Researcher: What is the target, and where would a binder sit?

Modeller: It is MraZ, a bacterial transcriptional regulator, possibly just one domain of it. The site combines helices with neighbouring strands and loops. Every structure and outcome here is computed, not measured.

Researcher: The target sequence is: MGKSGKTDVTVFRGSFEHTIDEKGRVSIPAKFREIVLGMQDDRLVVTKFILNSHRCLDVYPQAEWERFEQELTKKPRFDEDFLKMENFYLSNAHECLVDRQGRILLPTMLREYAGLKKDVMFTSALGKFRIWDKETWQRYEEESERDLAQNPRLFNSLNV

The starting design, a 68-residue minibinder, is: SLKEFAEELLEEAKSQGIKEGVDELEDKIKELEEMEEEGEESEEAYSEIIFILSIIEAFLSFIEVMKQ

Predicted structure:
């Protein structure tokens, strides 16, 4: 067993509602924590994210973040669009440690970006996961269902 | 299925003009199809597809940021 990650195909699945306290602490869903602990690395990277005009937070296990960063170093540094992505995504990335109680502390600026109130949703995004304000996620989910209803072919593909 | 999800995300990526990971994803989908026809499974193929999808998803979100 000399190669970390050799046997790990990491897929987060499911959506879970949790609450965040006034200091910004929130528990990681038990099923997500199990995956993170299996990586033997309690570091998560949290940054800004947006889907269809709805703000949320992207959360990467450290290993996934490092792989993502490596791909980005292949892009031209002088591309103005890349610089905007770098400023939005990479410059706002923060390392958050999972404590012994399975909680992380979210920085104030990220909580404000995503509009997090008391009720938050953890949602799966394959090798990473997301944190949403519950109301924001409900609007995003409702809009997504409407879009699928207008394109039944896409609905059949996504419901597997 | 992962394959069907990957095909849908590939179409969205192409429609948005994203080039990052598109050719690699197409190749990996074909590899997955060939392995499934032979009754094989590959954690490495699945892991690679999952990683490429994460790249494409990030760039789709990046396009959304550009609209702001």
């Amino acid at each position: 067993m000399g190669k970390s990650g050799k046997t790990d195909v990491t897929v987060f699945r499911g959506s879970f509602e949790h609450t965040i306290d006034e200091k910004g602490r929130v528990s990681i869903p038990a099923k997500f924590r199990e995956i993170v602990l299996g990586m033997q690395d309690d570091r998560l990277v949290v940054t800004k994210f947006i889907l269809n005009s709805h703000r949320c937070l992207d959360v990467y296990p450290q290993a996934e973040w490092e792989r993502f960063e490596q791909e980005l170093t292949k892009k031209p540094r002088f591309d103005e669009d890349f610089l905007k992505m770098e400023n939005f995504y990479l410059s706002n990335a923060h390392e958050c440690l999972v404590d012994r109680q399975g909680r992380i502390l979210l920085p104030t600026m990220l909580r404000e970006y995503a509009g997090l109130k008391k009720d938050v949703m953890f949602t799966s995004a394959l090798g990473k996961f997301r944190i949403w304000d519950k109301e924001t996620w409900q609007r995003y989910e409702e809009e997504s269902e409407r879009d699928l209803a207008q394109n039944p072919r896409l609905f059949n593909s996504l419901n597997v | 299925s992962l394959k069907e999800f990957a095909e849908e995300l590939l179409e969205e990526a192409k429609s948005q003009g994203i080039k990052e990971g598109v050719d690699e994803l197409e190749d990996k989908i074909k590899e997955l199809e060939e392995m499934e026809e032979e009754g094989e499974e590959s954690e490495e193929a699945y892991s690679e597809i999952i990683f490429i999808l994460s790249i494409i998803e990030a760039f789709l979100s990046f396009i959304e940021v550009m609209k702001q």

Tell me plainly whether changing the binder's phenylalanine 62 to alanine helps or harms binding.

Modeller: It helps greatly, the predictions say. The starting design has no convincing placement, whereas this mutant docks with Ala62, in its third helix, against the target's Lys84 and Phe88. The ring probably left too little room for that approach. This becomes the current lead.

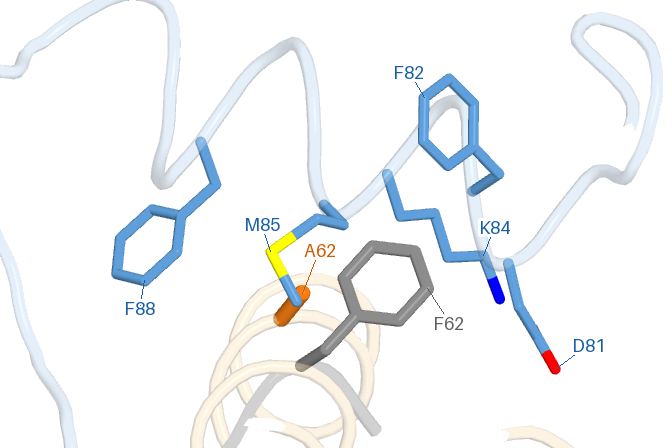
Phenylalanine 62 to alanine near the target's Lys84, Met85 and Phe88, with the old side chain gray, the new one orange and target residues blue. Only one of the repeated predictions is pictured each time, with dashes for its possible hydrogen bonds; a bond that most other predictions lack is treated as absent in the text.

Researcher: Would glutamate 4 to phenylalanine, with glutamate 64 to phenylalanine, tighten or loosen the grip?

Modeller: Neither, as modelled. In the first helix, Phe4 meets the target's Leu154 and Ser157, where glutamate only grazed Asn156. In the third, Phe64 keeps contact with the target's Ile50 but gives up hydrogen bonds to Asn52 and Ser53. Gain and loss may cancel. The current lead stays.

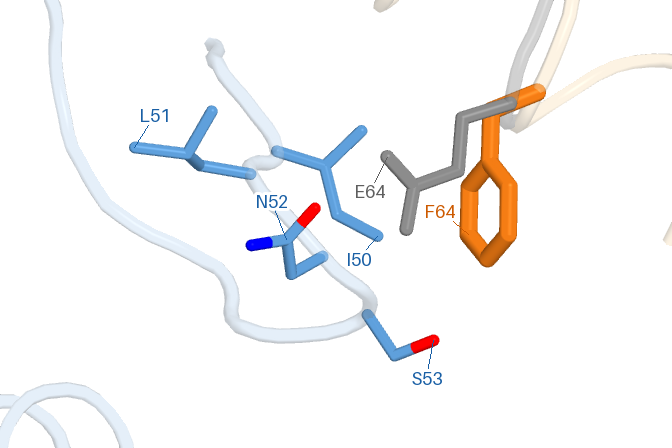
Glutamate 64 to phenylalanine beside the target's Ile50, Asn52 and Ser53.

Researcher: How does valine 65 to alanine affect recognition?

Modeller: Predicted recognition improves greatly. Either side chain touches the target's Phe88, but now the binder's Met66 also reaches Asn87 and Phe88, although its Glu64 loses a hydrogen bond to Ser53. A smaller residue may let the third helix settle better. This is now the current lead.

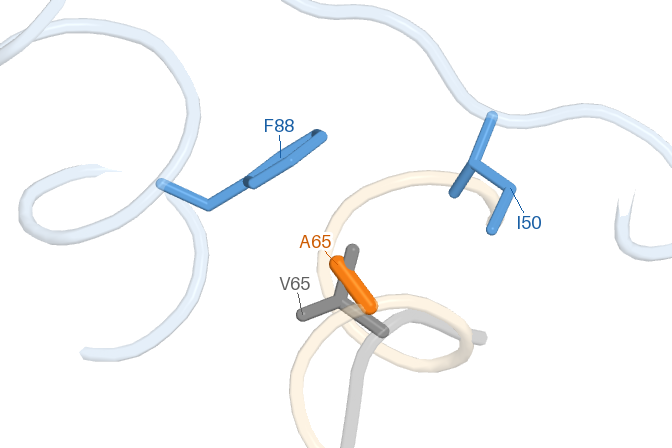
Valine 65 to alanine with the target's Ile50 and Phe88.

Researcher: Does binding survive serine 61 to alanine intact?

Modeller: Yes, it is predicted intact. Alanine still rests on the target's Phe49 but cannot hydrogen-bond to the Ile50 backbone. The binder's Glu64 regains its bond to Ser53, while its Met66 leaves Asn87 and Phe88. The hydroxyl seems dispensable, but the current lead is unchanged.

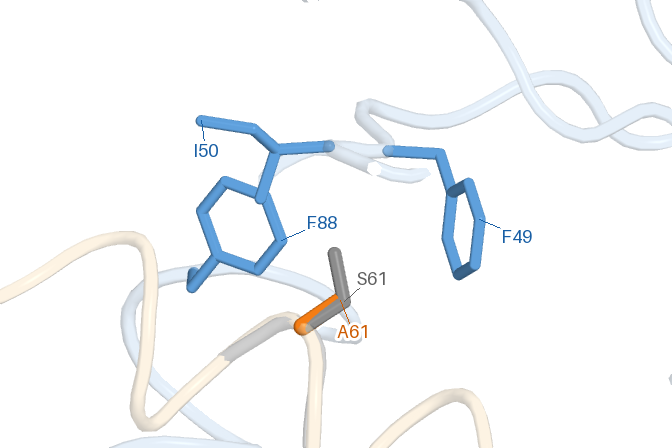
Serine 61 to alanine by the target's Phe49 and Ile50.

Researcher: Does serine 61 to glycine, with glutamate 64 to isoleucine, weaken or strengthen the grip?

Modeller: It weakens it severely in the prediction, leaving no reliable docking. Both original residues hydrogen-bonded to backbone in the target's Ile50 to Ser53 stretch. Removing both anchors may be too much, and glycine can destabilise a helix, but neither change can be blamed alone. Both are dropped.

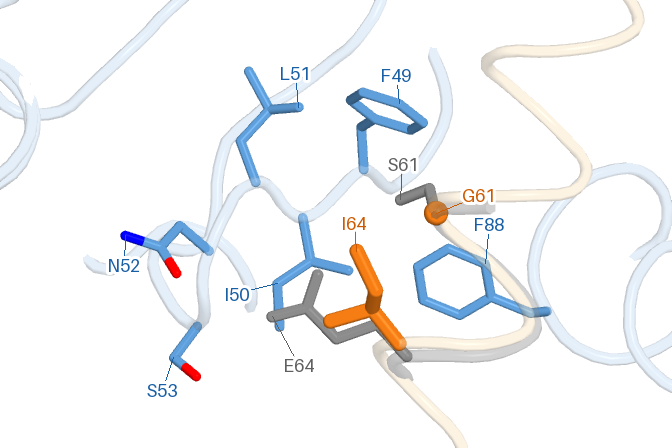
Serine 61 to glycine and glutamate 64 to isoleucine along the target's Phe49 to Ser53.

Researcher: Does glutamate 57 to isoleucine help or harm?

Modeller: It harms predicted binding. Midway along the third helix, glutamate forms salt bridges with the target's Lys128 and Arg130. Isoleucine touches Phe49 instead, which apparently cannot replace the charge pairing. The binder's Glu20 also loses its bridge to the target's Lys75. Glutamate stays.

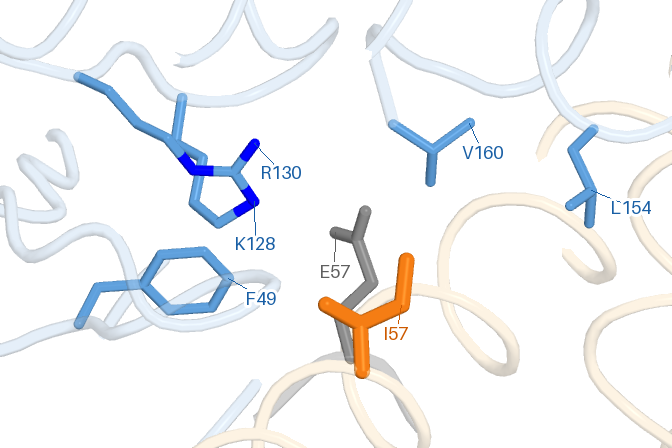
Glutamate 57 to isoleucine near the target's Phe49, Lys128 and Arg130.

Researcher: Would glutamate 64 to aspartate tighten or loosen the grip?

Modeller: Neither is expected. The shorter acid still touches the target's Ile50 and hydrogen-bonds to the backbone of Asn52 and Ser53, which probably explains the tolerance. The current lead stands.

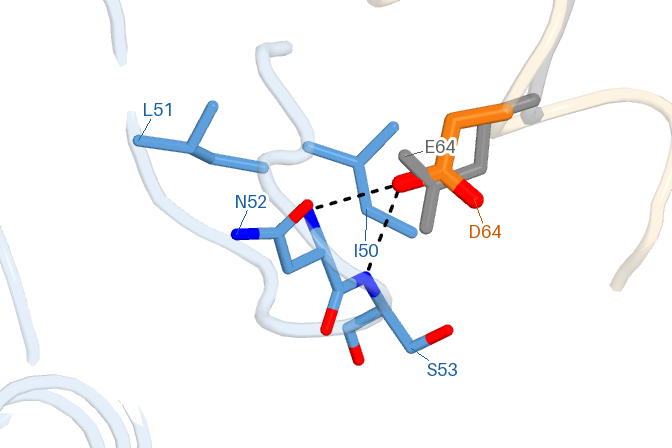
Glutamate 64 to aspartate beside the target's Ile50, Asn52 and Ser53.

Researcher: What does phenylalanine 51 to tryptophan do to recognition?

Modeller: Modelled recognition suffers. Earlier in the third helix, phenylalanine lies against the target's Arg67, Phe68 and Glu71, while tryptophan keeps only Arg67. The larger ring seems to fit that helical surface poorly, and is not kept.

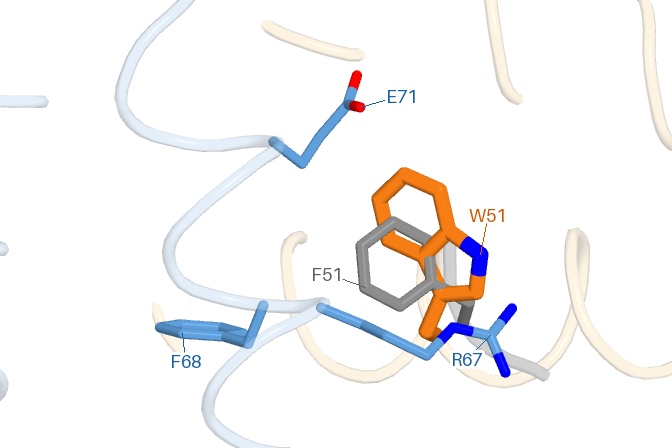
Tryptophan replacing phenylalanine 51 by the target's Arg67, Phe68 and Glu71.

Researcher: Is binding intact after glutamine 68 to methionine?

Modeller: Yes, by prediction. At the binder's tail, methionine lies against the target's Ile50, which glutamine only brushed. Extra contact at a chain end may count for little, and the current lead remains.

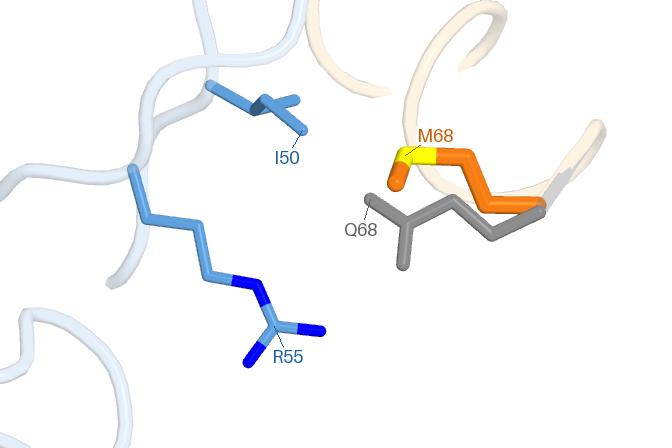
Glutamine 68 to methionine near the target's Ile50 and Arg55.

Researcher: Does glutamate 57 to phenylalanine weaken or strengthen the grip?

Modeller: It weakens the computed grip. The ring finds the target's Leu51, Ser157 and Val160, but the bridges to Lys128 and Arg130 vanish. Again, hydrophobic contact seems a poor trade for charge, so the change is discarded.

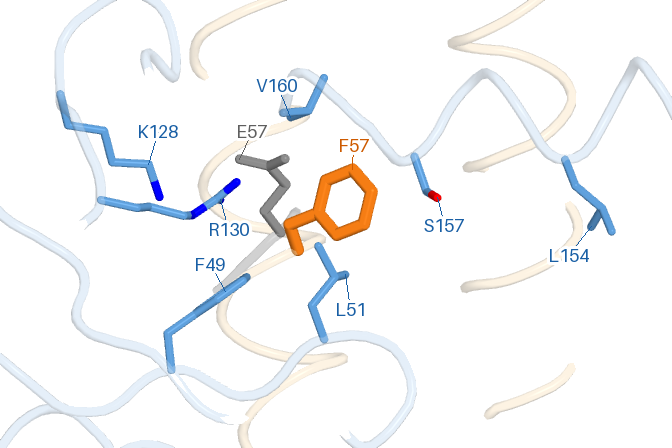
Glutamate 57 to phenylalanine among the target's Leu51, Lys128, Arg130, Ser157 and Val160.

Researcher: Tell me whether glycine 17 to proline helps or harms.

Modeller: It harms, according to the prediction. Either residue, in a binder loop, only skims the target's Asp81, so contacts explain little. Proline may restrict a turn that needs glycine's flexibility. Glycine stays.

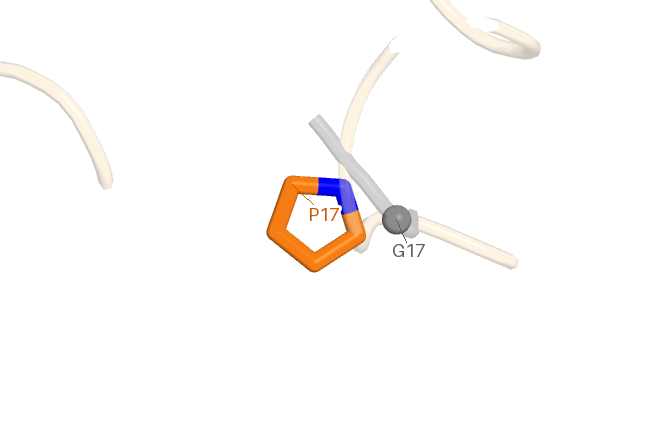
Glycine 17 to proline, with no target residue close enough to draw.

Researcher: Would alanine 58 to lysine tighten or loosen the grip?

Modeller: Loosen it drastically, as modelled, with no dependable placement left. Alanine sits in the third helix against the target's Phe68, Met85 and Tyr89. That hydrophobic cluster probably has no room for a long, charged side chain. Alanine stays.

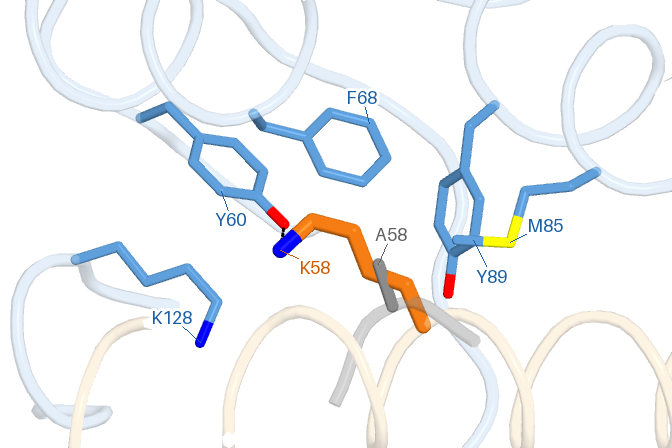
Alanine 58 to lysine among the target's Phe68, Met85 and Tyr89.

Researcher: How does recognition respond to glutamate 57 to tyrosine with serine 61 to alanine?

Modeller: It suffers badly in the prediction. Tyrosine contacts the target's Phe49 and Leu51 in place of the salt bridges, and alanine loses the bond to the Ile50 backbone. Ala61 alone was tolerated, so suspicion falls on tyrosine or the combination. Neither is kept.

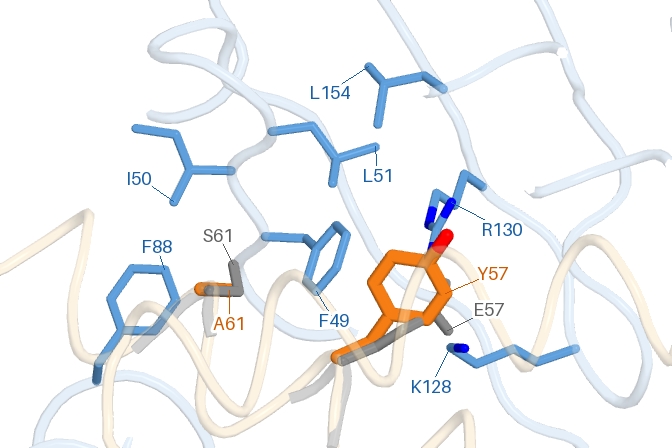
Glutamate 57 to tyrosine and serine 61 to alanine near the target's Phe49, Ile50, Lys128 and Arg130.

Researcher: Does binding survive phenylalanine 51 to threonine with phenylalanine 59 to tyrosine?

Modeller: Yes, and it is predicted to improve. Threonine keeps the contacts with the target's Arg67, Phe68 and Glu71 and adds a hydrogen bond to the target's Glu64. Tyrosine, also in the third helix, stays on the target's Asp81 and Met85 and exchanges Leu72 for Phe82. The binder's Glu20 now pairs with Arg77, and its Glu24 takes over Lys75. Hydroxyls may suit these partly polar surroundings, though the credit cannot be divided. This becomes the current lead.

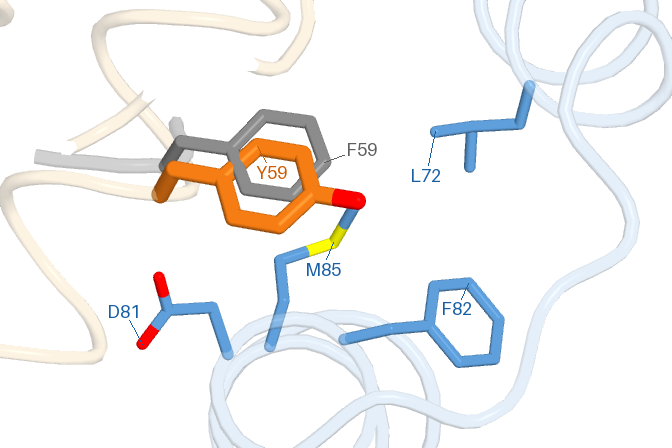
Phenylalanine 59 to tyrosine among the target's Leu72, Asp81, Phe82 and Met85.

Researcher: Does isoleucine 55 to valine, with glutamate 57 to lysine, weaken or strengthen the grip?

Modeller: It weakens the expected grip. Valine still touches the target's Phe68 and Glu71 but falls short of Leu72. Lysine hydrogen-bonds to the target's Val160 backbone, but replaces the partner of Lys128 and Arg130 with a like charge. The binder's first helix also loses contact with Leu126. Either change could contribute, and both are dropped.

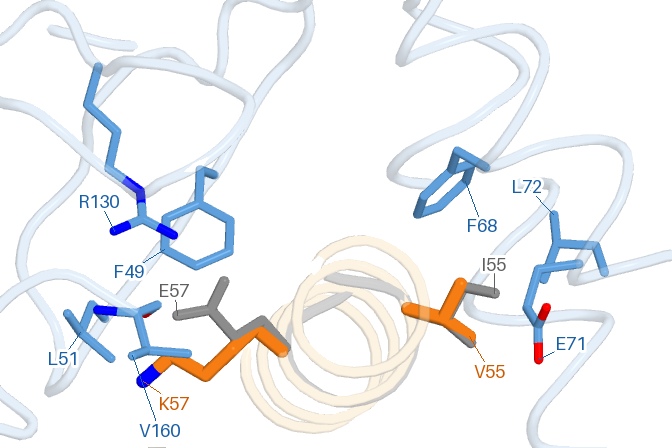
Isoleucine 55 to valine and glutamate 57 to lysine near the target's Phe68, Leu72, Arg130 and Val160.

Researcher: Does alanine 58 to arginine help or harm?

Modeller: It harms predicted binding severely. As with lysine, no credible docking remains, presumably because the target's Phe68, Met85 and Tyr89 cannot accommodate it. Whether size or charge matters more is unresolved. The current lead holds.

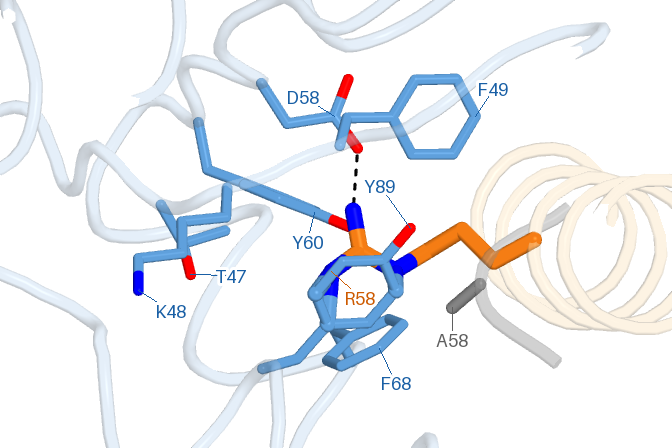
Alanine 58 to arginine by the target's Tyr60, Phe68 and Tyr89.

Researcher: Would isoleucine 63 to lysine, with methionine 66 to glutamate, tighten or loosen the grip?

Modeller: Tighten it, the predictions say. Late in the third helix, the old hydrophobic residues lay against the target's charged Asp81 and Lys84. Now Lys63 bridges to Asp81 and Glu66 to Lys84, although Glu66 also nears the target's like-charged Glu80. Matching charges probably explains the pair's gain. This is the new current lead.

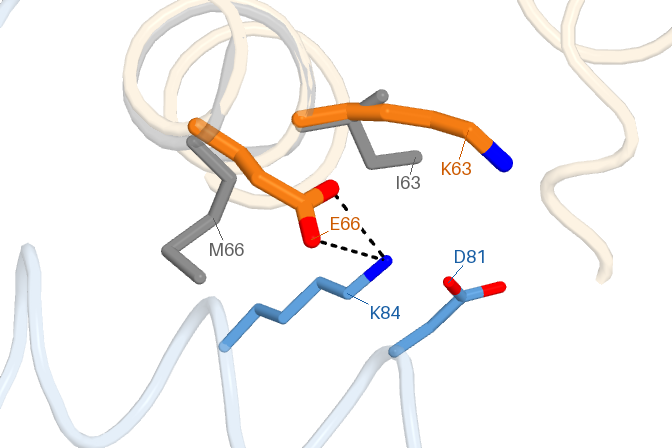
Isoleucine 63 to lysine and methionine 66 to glutamate facing the target's Asp81 and Lys84.

Researcher: What do glutamate 64 to aspartate and glutamate 66 to tyrosine do to recognition?

Modeller: Computed recognition looks essentially the same. Aspartate keeps the backbone bonds to the target's Asn52 and Ser53. Tyrosine gives up the bridge to Lys84, but lies against Lys84 and Phe88 and removes the like charge near Glu80, perhaps an even trade. Neither is adopted.

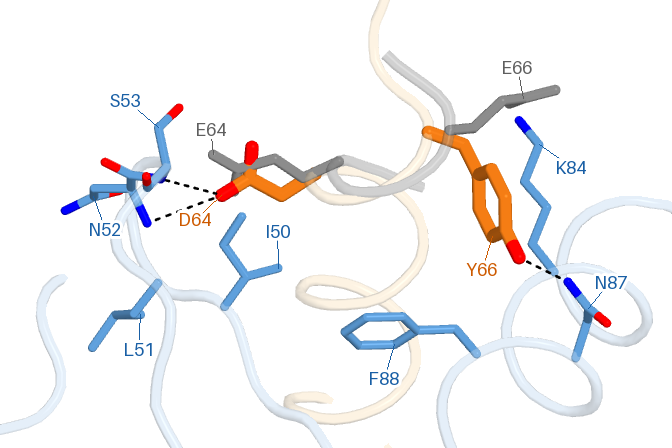
Glutamate 64 to aspartate and glutamate 66 to tyrosine near the target's Asn52, Ser53, Lys84 and Phe88.

Researcher: Which design comes out best overall?

Modeller: The current lead, carrying Thr51, Tyr59, Ala62, Lys63, Ala65 and Glu66. It has a confidently modelled interface and is predicted to bind far better than the start.

Its sequence is: SLKEFAEELLEEAKSQGIKEGVDELEDKIKELEEMEEEGEESEEAYSEIITILSIIEAYLSAKEAEKQ

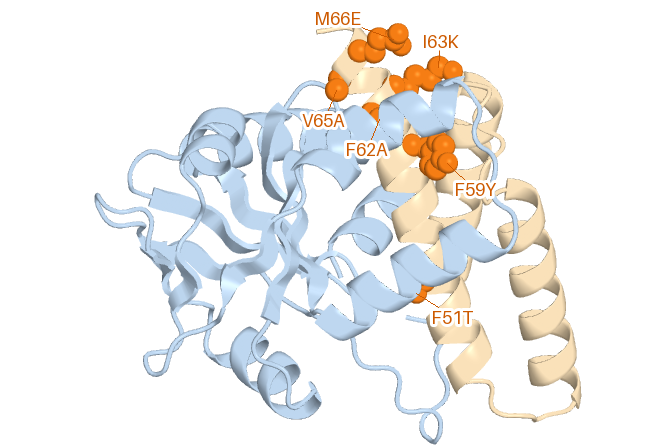
The final complex, with the target pale blue, the binder pale orange and side chains that differ from the start as orange spheres.

Researcher: So what does this target want from a binder?

Modeller: The predictions favor one long helix carrying most of the interface, with small residues facing the target's hydrophobic centre. That means alanine at binder position 58 against Phe68, Met85 and Tyr89, and at 62 and 65 against Phe88. Nearby, the best design has Ile55 reaching the target's Leu72, and Thr51 and Tyr59, favored as a pair.

Around that centre they favor complementary polar groups: the binder's Glu57 for the target's Lys128 and Arg130, and its Lys63 for Asp81, with glutamate or tyrosine at 66 beside Lys84. Either acid at binder position 64 can hold the target's Asn52 and Ser53 backbone.

They argue against bulk at binder positions 62 and 65, long basic residues at 58, losing the acid at 57, tryptophan at 51, proline at 17, and pairing glycine at 61 with isoleucine at 64.